The target is an XRE family DNA-binding transcriptional regulator from Paenibacillaceae.

Target sequence: MLIWMLRSLMADRGIWSGAELARLLEERAGYRLSAPSISALLTQQPRQMKADTLDALCTALDCTPGELWRHTPRGQAEGA

Starting antibody Fv (heavy chain H: and light chain L:, each numbered sequentially; target residues have no prefix): VH: QVQLQQSGAELVKPGASVKISCKASGVTSTRLTFNWVKQRPGKGLEWIGQIVTGNGKTNYNGKFKGKATLTADKSSSTAYMQLSSLSSEDSAVYFCARLALDTPFLPLGYWGQGTSVTVSS VL: DIQMTQTTSSLSASLGDRVTISCRASQDINNFLNWYQQKPDGTVKLLIYYASILASGVPSRFSGSGSGTDYSLTISNLEQEDIATYFCQQSLDSPWTFGGGTKLEIK

Predicted starting complex, target first:
């Protein structure tokens, strides 16, 4: 299972709004996302993403892909 | 188990300022996201704002801009809130709380015991 | 600002009862809804986050449900220690806002 950690990474860095995220994407990664695209990333769990978008988010947030899309193995916790 | 310790009760005069503290213990990170919440008697809870200790970045409820000033000391894992130009409406219990950052849903996972502020004429 | 409404401000129930506390948001909050318990001594703890995820250490008799604008906290098999005030809170948009609270008493 992949858990979309965007809001937690933003909060940990004091990035409080979609507008601030959009500004950092442009400033740090040279990457533009529309306001609706930013809103979807903040309110929903994405099912797919372009590699360029993932790269730009990691660049803007100074994080790895695994920090942004945290992986928990399927079928984990078969009772103890 | 208390992981956030707030400073003690304050009795202050109208027009004065007060600064209350919230110290996190048992944490390994130097970057913590503190939140402040006001509770007046017979009223609900009001979110005041938040601060990241590592970089000092803040986000305020517009209702509290000019009233509350949030600061932090990352070396001691302590957040502060200063309330200025105190009036009777500022008499309340003030809570600090930390975000649970191990989830993207941003719950206030850890709460301090509260600090009572009483503004008396 | 997103307004959070708990229409029932106080509620009495008997030990062992099933109790439901409602919370309504003024707009769709996409399950960014948390529940907190405030005991009579004033202490606050997280019960439920993301509408339905139980916080660590919270008894399984607590559950959360709902979506969109309408959310509920259910307490099954009510116990004496459940005397508290319960607050919902949205974490979708700044400023974060709380419901007015529902005080639960055991009769």
């Amino acid at each position: 299972m992949l858990i979309w950690m965007l809001r937690s990474l933003m909060a940990d860095r004091g990035i409080w709004s979609g507008a601030e995220l959009a500004r950092l994407l442009e400033e740090r990664a040279g990457y533009r996302l529309s306001a609706p695209s930013i809103s979807a990333l903040l309110t929903q769990q994405p099912r797919q993403m372009k590699a360029d978008t993932l790269d730009a988010l990691c660049t803007a947030l100074d994080c790895t892909p695994g920090e942004l899309w945290r992986h928990t193995p399927r079928g984990q916790a078969e009772g103890a | 188990q208390v992981q956030l310790q707030q400073s003690g009760a304050e009795l202050v005069k109208p027009g004065a300022s007060v600064k209350i503290s919230c110290k996190a213990s048992g944490v390994t990170s130097t970057r913590l996201t503190f939140n402040w919440v006001k509770q007046r008697p017979g009223k609900g809870l009001e979110w005041i704002g938040q601060i990241v200790t590592g970089n000092g970045k803040t986000n305020y409820n517009g209702k509290f801009k000019g009233k509350a000033t949030l600061t932090a000391d990352k070396s001691s894992s302590t957040a502060y809130m200063q309330l200025s130009s105190l009036s009777s409406e500022d008499s309340a219990v003030y809570f600090c709380a930390r975000l649970a950052l191990d989830t993207p849903f941003l719950p206030l996972g850890y709460w301090g015991q509260g600090t009572s502020v009483t503004v008396s004429s | 600002d997103i307004q959070m409404t708990q229409t029932t401000s106080s509620l009495s129930a008997s030990l062992g009862d099933r109790v439901t506390i409602s919370c309504r948001a003024s707009q769709d909050i996409n399950n960014f809804l948390n529940w907190y318990q405030q005991k009579p001594d004033g202490t606050v703890k997280l019960l439920i986050y993301y509408a339905s995820i139980l916080a660590s250490g919270v008894p399984s008799r607590f559950s959360g449900s709902g979506s969109g604008t309408d959310y509920s906290l259910t307490i099954s098999n009510l116990e004496q220690e459940d005397i508290a005030t319960y607050f919902c809170q949205q974490s979708l948009d700044s400023p974060w806002t709380f419901g007015g609270g529902t005080k639960l008493e055991i009769k």

All structures and binding effects here are computed predictions, not lab measurements.

## Design 1

How does H:T103L with H:L106D stack up against the starting design?

Result: Far behind on predicted binding.

In CDR-H3, H:L103 packs against R7 and S8, while H:D106 replaces leucine's packing on R7 with a salt bridge. The antibody also docks differently, so that attractive charge pair belongs to an altered interface. Either mutation could be responsible.

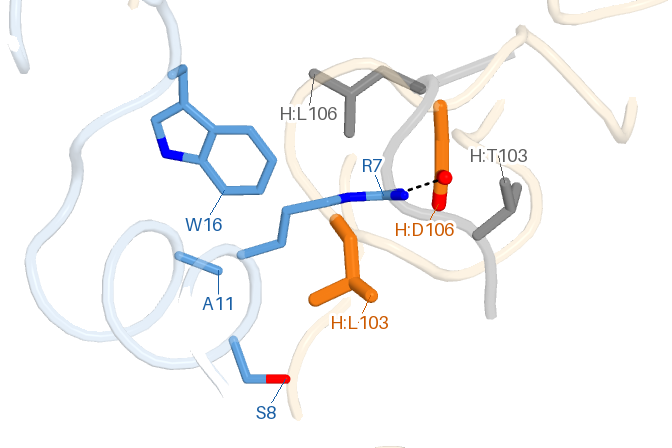
H:T103L and H:L106D near R7 and S8, with the old binder overlaid on the new pose (old side chains gray, new orange, target blue). Dashes in these pictures mark polar contacts in a single prediction; the discussion ignores those that don't recur across predictions.

## Design 2

Is binding worse or better with H:P107Y?

Result: Neither; it is predicted to stay about the same.

This CDR-H3 position makes no lasting target contact as proline or tyrosine, so the larger ring seems to have nothing to grip.

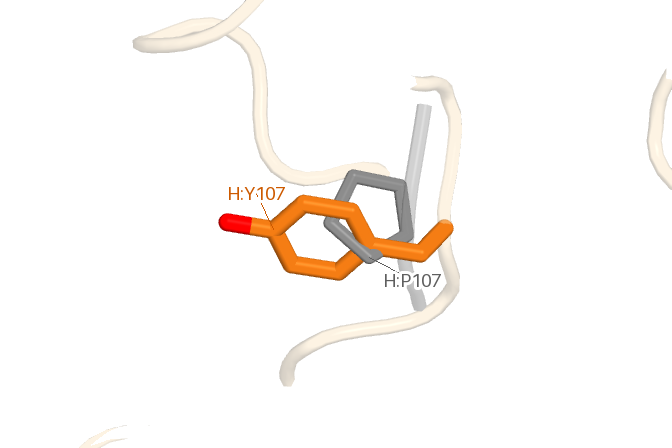
H:P107Y, with no target residue close enough to draw.

## Design 3

Is the interaction likely to be reinforced by H:K57S?

Result: No, likely left much as is.

In CDR-H2, H:K57 packs against G14 and forms a salt bridge with E20. Serine instead hydrogen-bonds to W16 and the G14 backbone, apparently an even trade.

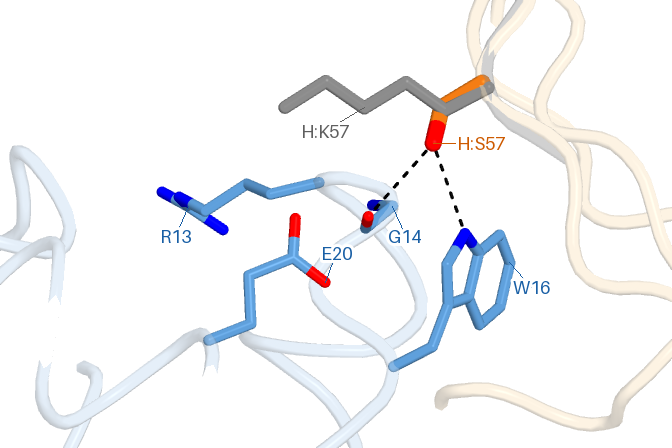
H:K57S beside G14, W16 and E20.

## Design 4

Does H:L106S weaken binding?

Result: Yes, severely, according to the prediction.

Leucine lies against R7, whose long side chain offers a partly nonpolar surface. With small, polar serine, no reliable pose emerges, suggesting this spot needs hydrophobic contact.

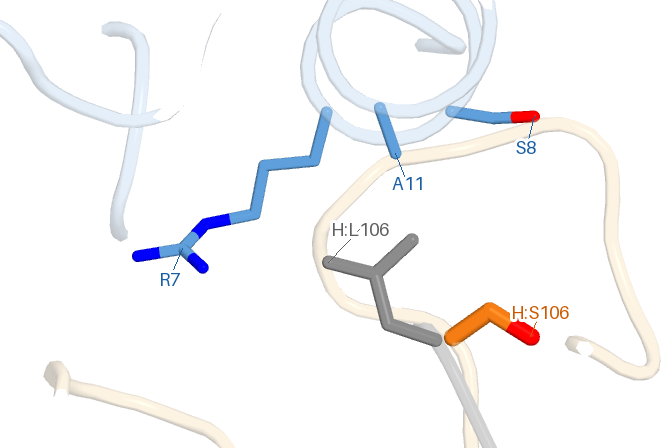
H:L106S overlaid on the earlier design's pose, near R7, S8 and A11.

## Design 5

What would you expect from H:T33V?

Result: Expect stronger binding, probably. This becomes the running best.

In CDR-H1, threonine hydrogen-bonds to the A11 backbone and touches W16. Valine swaps the hydroxyl for a methyl, giving up that bond and packing against D12 and W16. A nonpolar group may simply sit better beside tryptophan.

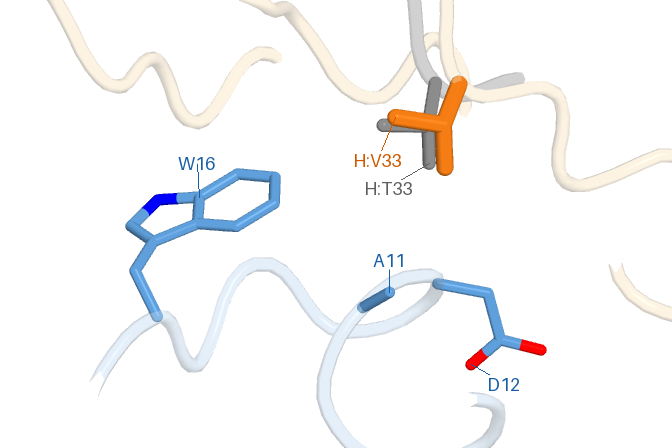
H:T33V among A11, D12 and W16.

## Design 6

Real talk: is H:L99M with H:P104I bad news?

Result: Yes, predicted binding suffers badly.

Position H:99 only grazes the target either way. H:P104 rests on I3, W4 and M5; isoleucine loses I3, though its backbone hydrogen-bonds to R7. CDR-H1 and CDR-H2 also lose contacts with D12 and W16. Removing proline's rigidity may reshape CDR-H3, but the mutations aren't tested separately.

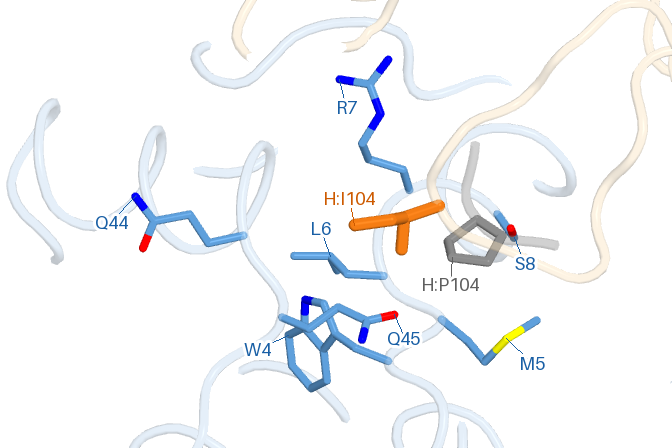
H:P104I near W4, M5 and R7.

## Design 7

How does H:P104E with L:F32Q stack up against the running best?

Result: Far behind it in the modelling.

Glutamate keeps only W4 from proline's largely nonpolar patch. In CDR-L1, glutamine replaces aromatic packing on R7 and T43 with a hydrogen bond to R7, and L:L92 loses its backbone bond to that arginine. Both swaps trade packing for polarity, a plausible cost.

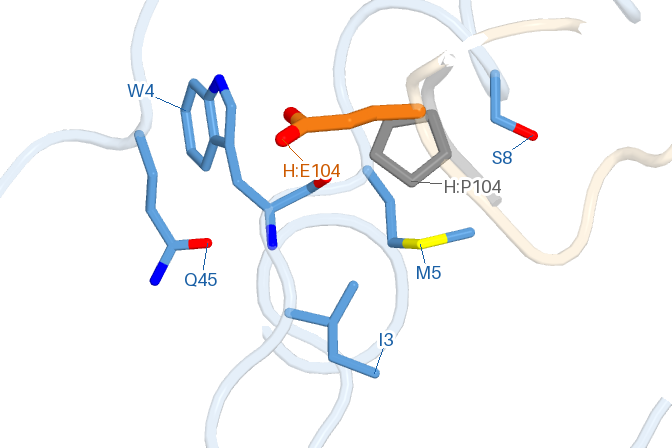
H:P104E near I3, W4 and M5.

## Design 8

Is binding worse or better with H:L106I and L:S91Y?

Result: Much worse, as predicted.

Isoleucine loses leucine's hold on R7 and A11, perhaps because it branches closer to the backbone. In CDR-L3, L:Y91 retains the backbone bond to R7, but its bulk could crowd the neighboring loop.

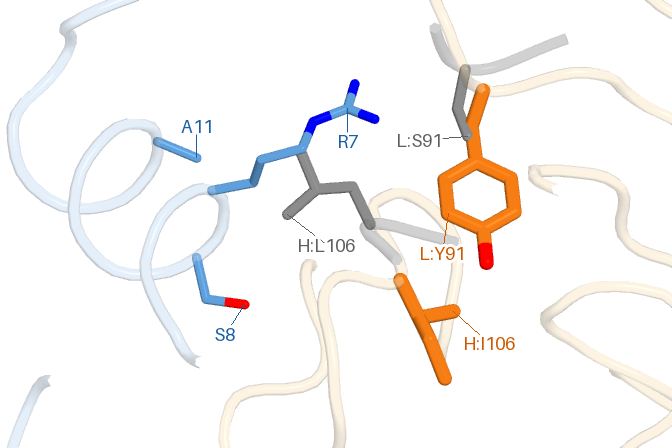
H:L106I and L:S91Y around R7, S8 and A11.

## Design 9

Is the interaction likely to be reinforced by H:R31Q with H:N59L?

Result: No, likely undermined.

Neutral glutamine in CDR-H1 gives up arginine's salt bridge with D12 and only brushes that residue. In CDR-H2, H:L59 touches W16 as asparagine does. H:V33 and H:V52 also slip off D12, so a looser grip there may explain the decline.

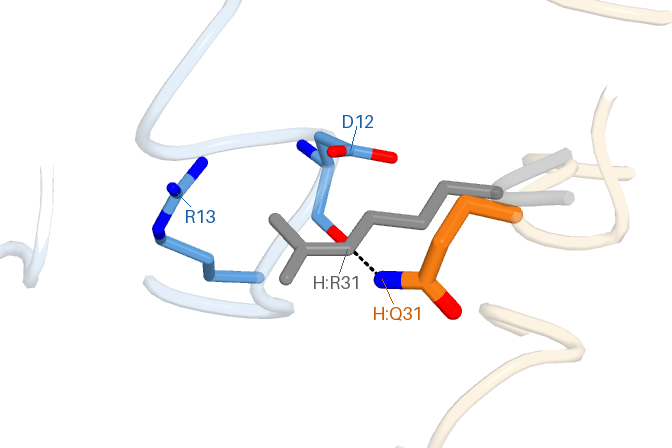
H:R31Q beside D12 and R13.

## Design 10

Does H:L106M weaken binding?

Result: No, predicted binding looks essentially unaffected.

Methionine preserves the packing on R7 and A11 and adds S8. Flexible and nonpolar, it appears to fill leucine's role. The running best stays as it is.

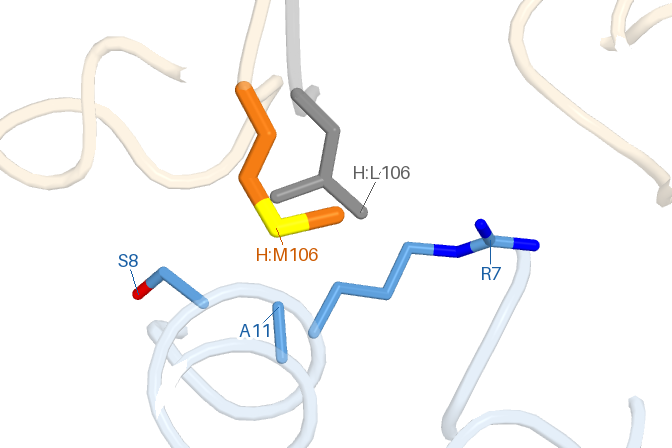
H:L106M against R7, S8 and A11.

## Design 11

What would you expect from H:N59Y with L:N30T?

Result: Expect much weaker binding.

H:Y59 still packs against W16, and position L:30 in CDR-L1 still skims T43. H:V33 and H:V52 lose their D12 packing, but these contact changes don't readily explain so large a drop.

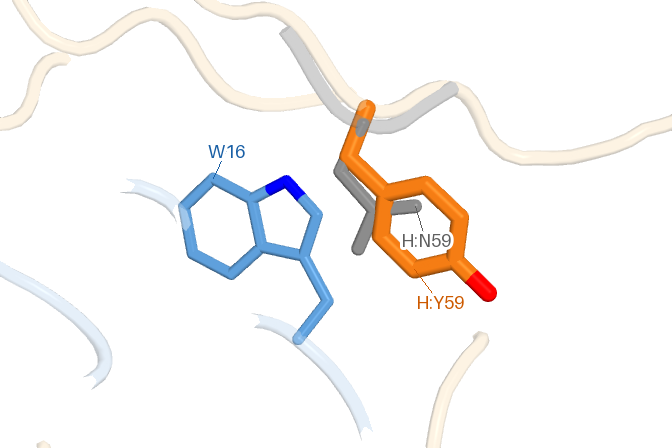
H:N59Y next to W16.

## Design 12

Is H:G54R with L:W96Y bad news for binding?

Result: No, good news: predicted binding rises, and both mutations join the running best.

Neither original residue holds steady contact with the target. H:R54 reaches from CDR-H2 to form a salt bridge with D12, despite the positive R13 nearby, while L:Y96 in CDR-L3 grazes W16. H:V33 loses its D12 packing and L:S91 its bond to R7. The salt bridge is a tempting explanation, but neither mutation is tested alone.

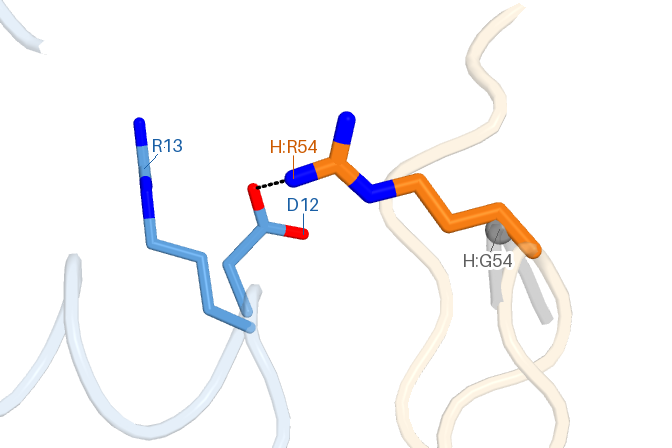
H:G54R beside D12 and R13.

## Design 13

How does H:V33Y with H:K57E compare with the running best?

Result: Far behind it on predicted binding.

Before the swaps, valine lightly touches A11, D12 and W16, and lysine packs against G14. Afterward there is no dependable pose. Tyrosine may be too large, or glutamate may be repelled by E20.

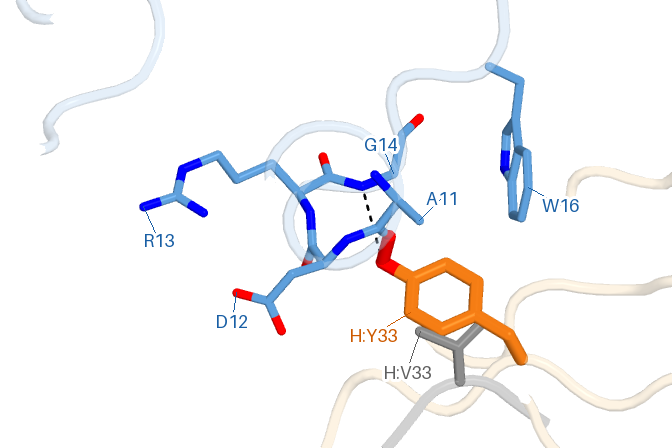
H:V33Y near A11, D12 and W16.

## Design 14

Is binding worse or better with H:L106F and L:Y49K?

Result: Worse, by the prediction.

Phenylalanine keeps R7 and A11 but loses S8. The framework lysine brushes E78 and A80, where tyrosine has no steady contact. H:L101 and H:T103 gain contacts with S8, while L:N30 loses its packing on T43. These mixed changes leave the cause unclear.

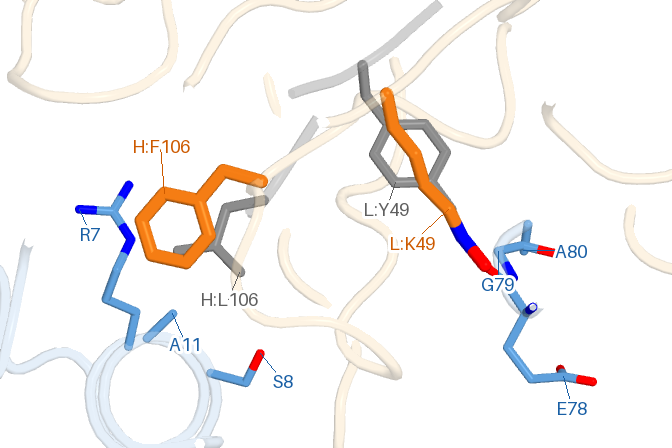
H:L106F and L:Y49K with R7, S8, A11, E78 and A80.

## Design 15

Is the interaction likely to be reinforced by L:F32Y?

Result: No, likely about unchanged.

Tyrosine retains the ring's packing on R7 and T43 and adds a hydrogen bond to the L42 backbone. That bond may only repay the cost of taking the hydroxyl out of water.

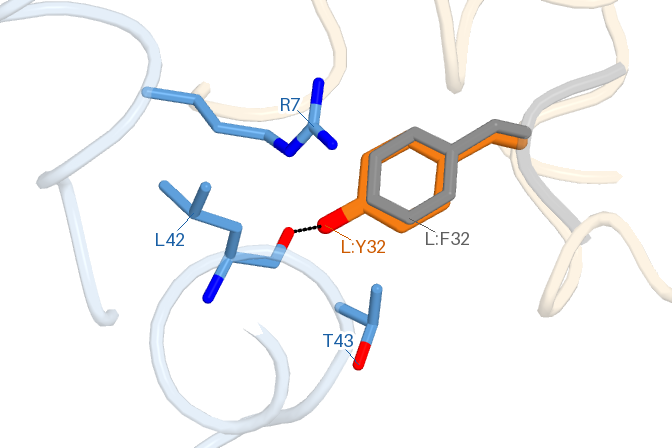
L:F32Y with R7, L42 and T43.

## Design 16

Do H:R31L and H:L101Y weaken binding?

Result: Yes, the predicted loss is large.

H:L31 still packs against D12 but lacks a complementary charge. In CDR-H3, H:Y101 loses leucine's backbone bond to S8 and only skims M5, S8 and D12. H:T103 picks up a bond to S8, apparently not enough to compensate.

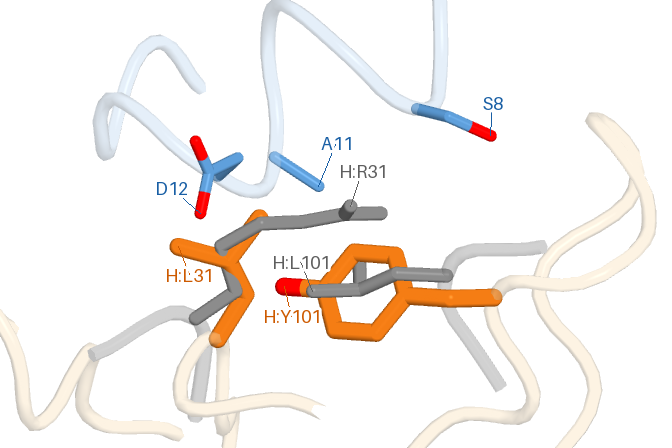
H:R31L and H:L101Y near S8, A11 and D12.

## Design 17

What would you expect from H:T103S?

Result: Expect roughly unchanged binding.

Both residues only graze M5 and S8, so threonine's methyl seems dispensable. Neighboring H:P104 loses its W4 packing at no evident cost.

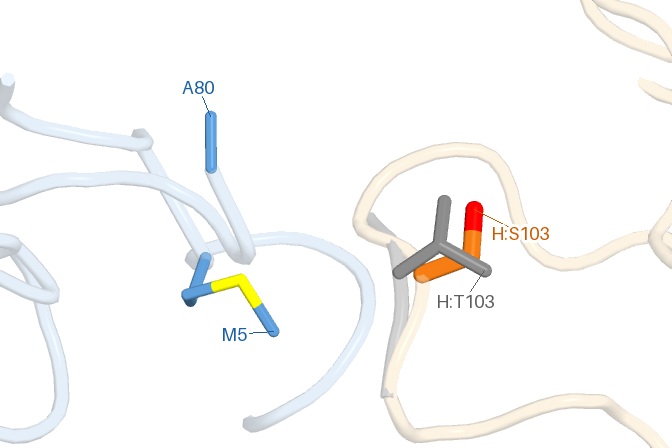
H:T103S near M5 and A80.

## Design 18

Is H:V52A with H:L106P bad news for binding?

Result: No, predicted binding improves, making this the running best.

In CDR-H2, alanine keeps W16 but releases D12. H:R54 now packs against D12 and R13, and H:V33 against A11, perhaps because the smaller side chain makes room. Proline keeps only S8 from leucine's contacts, but stays nonpolar and may stiffen CDR-H3. The gain belongs to the pair.

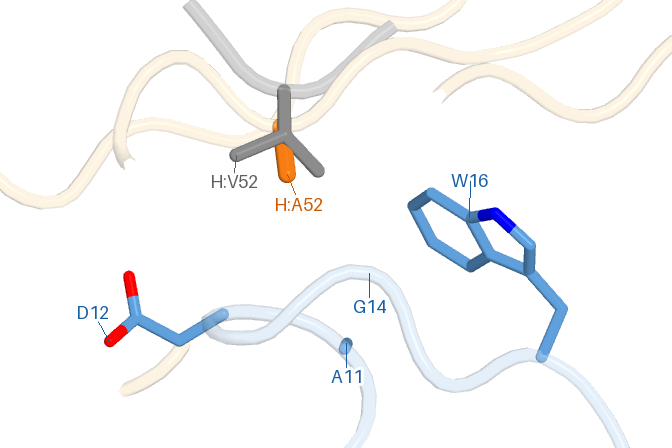
H:V52A near A11, D12 and W16.

## What this target wants

Design 18 is the best overall, with a confidently modelled interface and far stronger predicted binding than the start. It carries H:T33V, H:V52A, H:G54R, H:L106P and L:W96Y.

Final sequence: VH: QVQLQQSGAELVKPGASVKISCKASGVTSTRLVFNWVKQRPGKGLEWIGQIATRNGKTNYNGKFKGKATLTADKSSSTAYMQLSSLSSEDSAVYFCARLALDTPFPPLGYWGQGTSVTVSS VL: DIQMTQTTSSLSASLGDRVTISCRASQDINNFLNWYQQKPDGTVKLLIYYASILASGVPSRFSGSGSGTDYSLTISNLEQEDIATYFCQQSLDSPYTFGGGTKLEIK

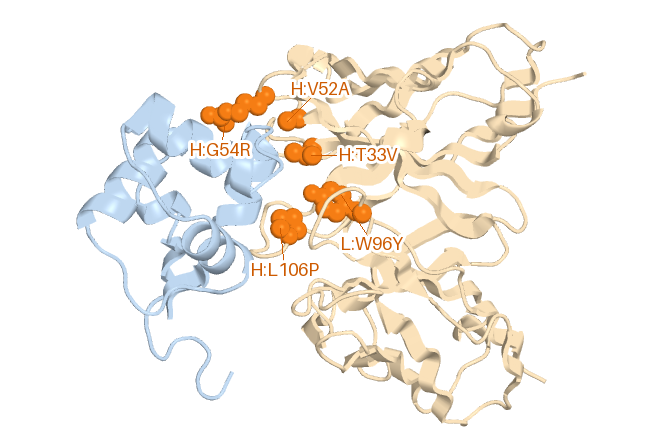
The final complex, with the target pale blue, the binder pale orange and mutated side chains as orange spheres.

Around the target's W16 loop, the predictions favor compact nonpolar residues at H:33 and H:52, alongside H:Q50 and H:N59. Valine at H:33 is the only improvement shown by a lone mutation. For helical D12, they favor arginines at H:31 and H:54, although that evidence comes from paired changes.

Along the R7 and S8 stretch of helix, they favor a nonpolar H:106: leucine, methionine or, alongside H:A52, proline. They also favor an aromatic ring at L:32 against R7 and T43, and keeping H:P104 on I3 and M5. Backbone hydrogen bonds from H:T58, H:L101, H:D102, L:S91 and L:L92 complete the interface, so loop shape probably matters too. Modelled binding tolerates serine at H:57 or H:103 and tyrosine at H:107.

The predictions argue against polar residues at H:106 and, less certainly because those mutations come in pairs, against isoleucine or phenylalanine there, replacing H:P104 or H:N59, and bulky tyrosines at H:33, H:101 or L:91. An added hydrogen bond or salt bridge does not by itself promise stronger predicted binding, especially when it costs existing packing.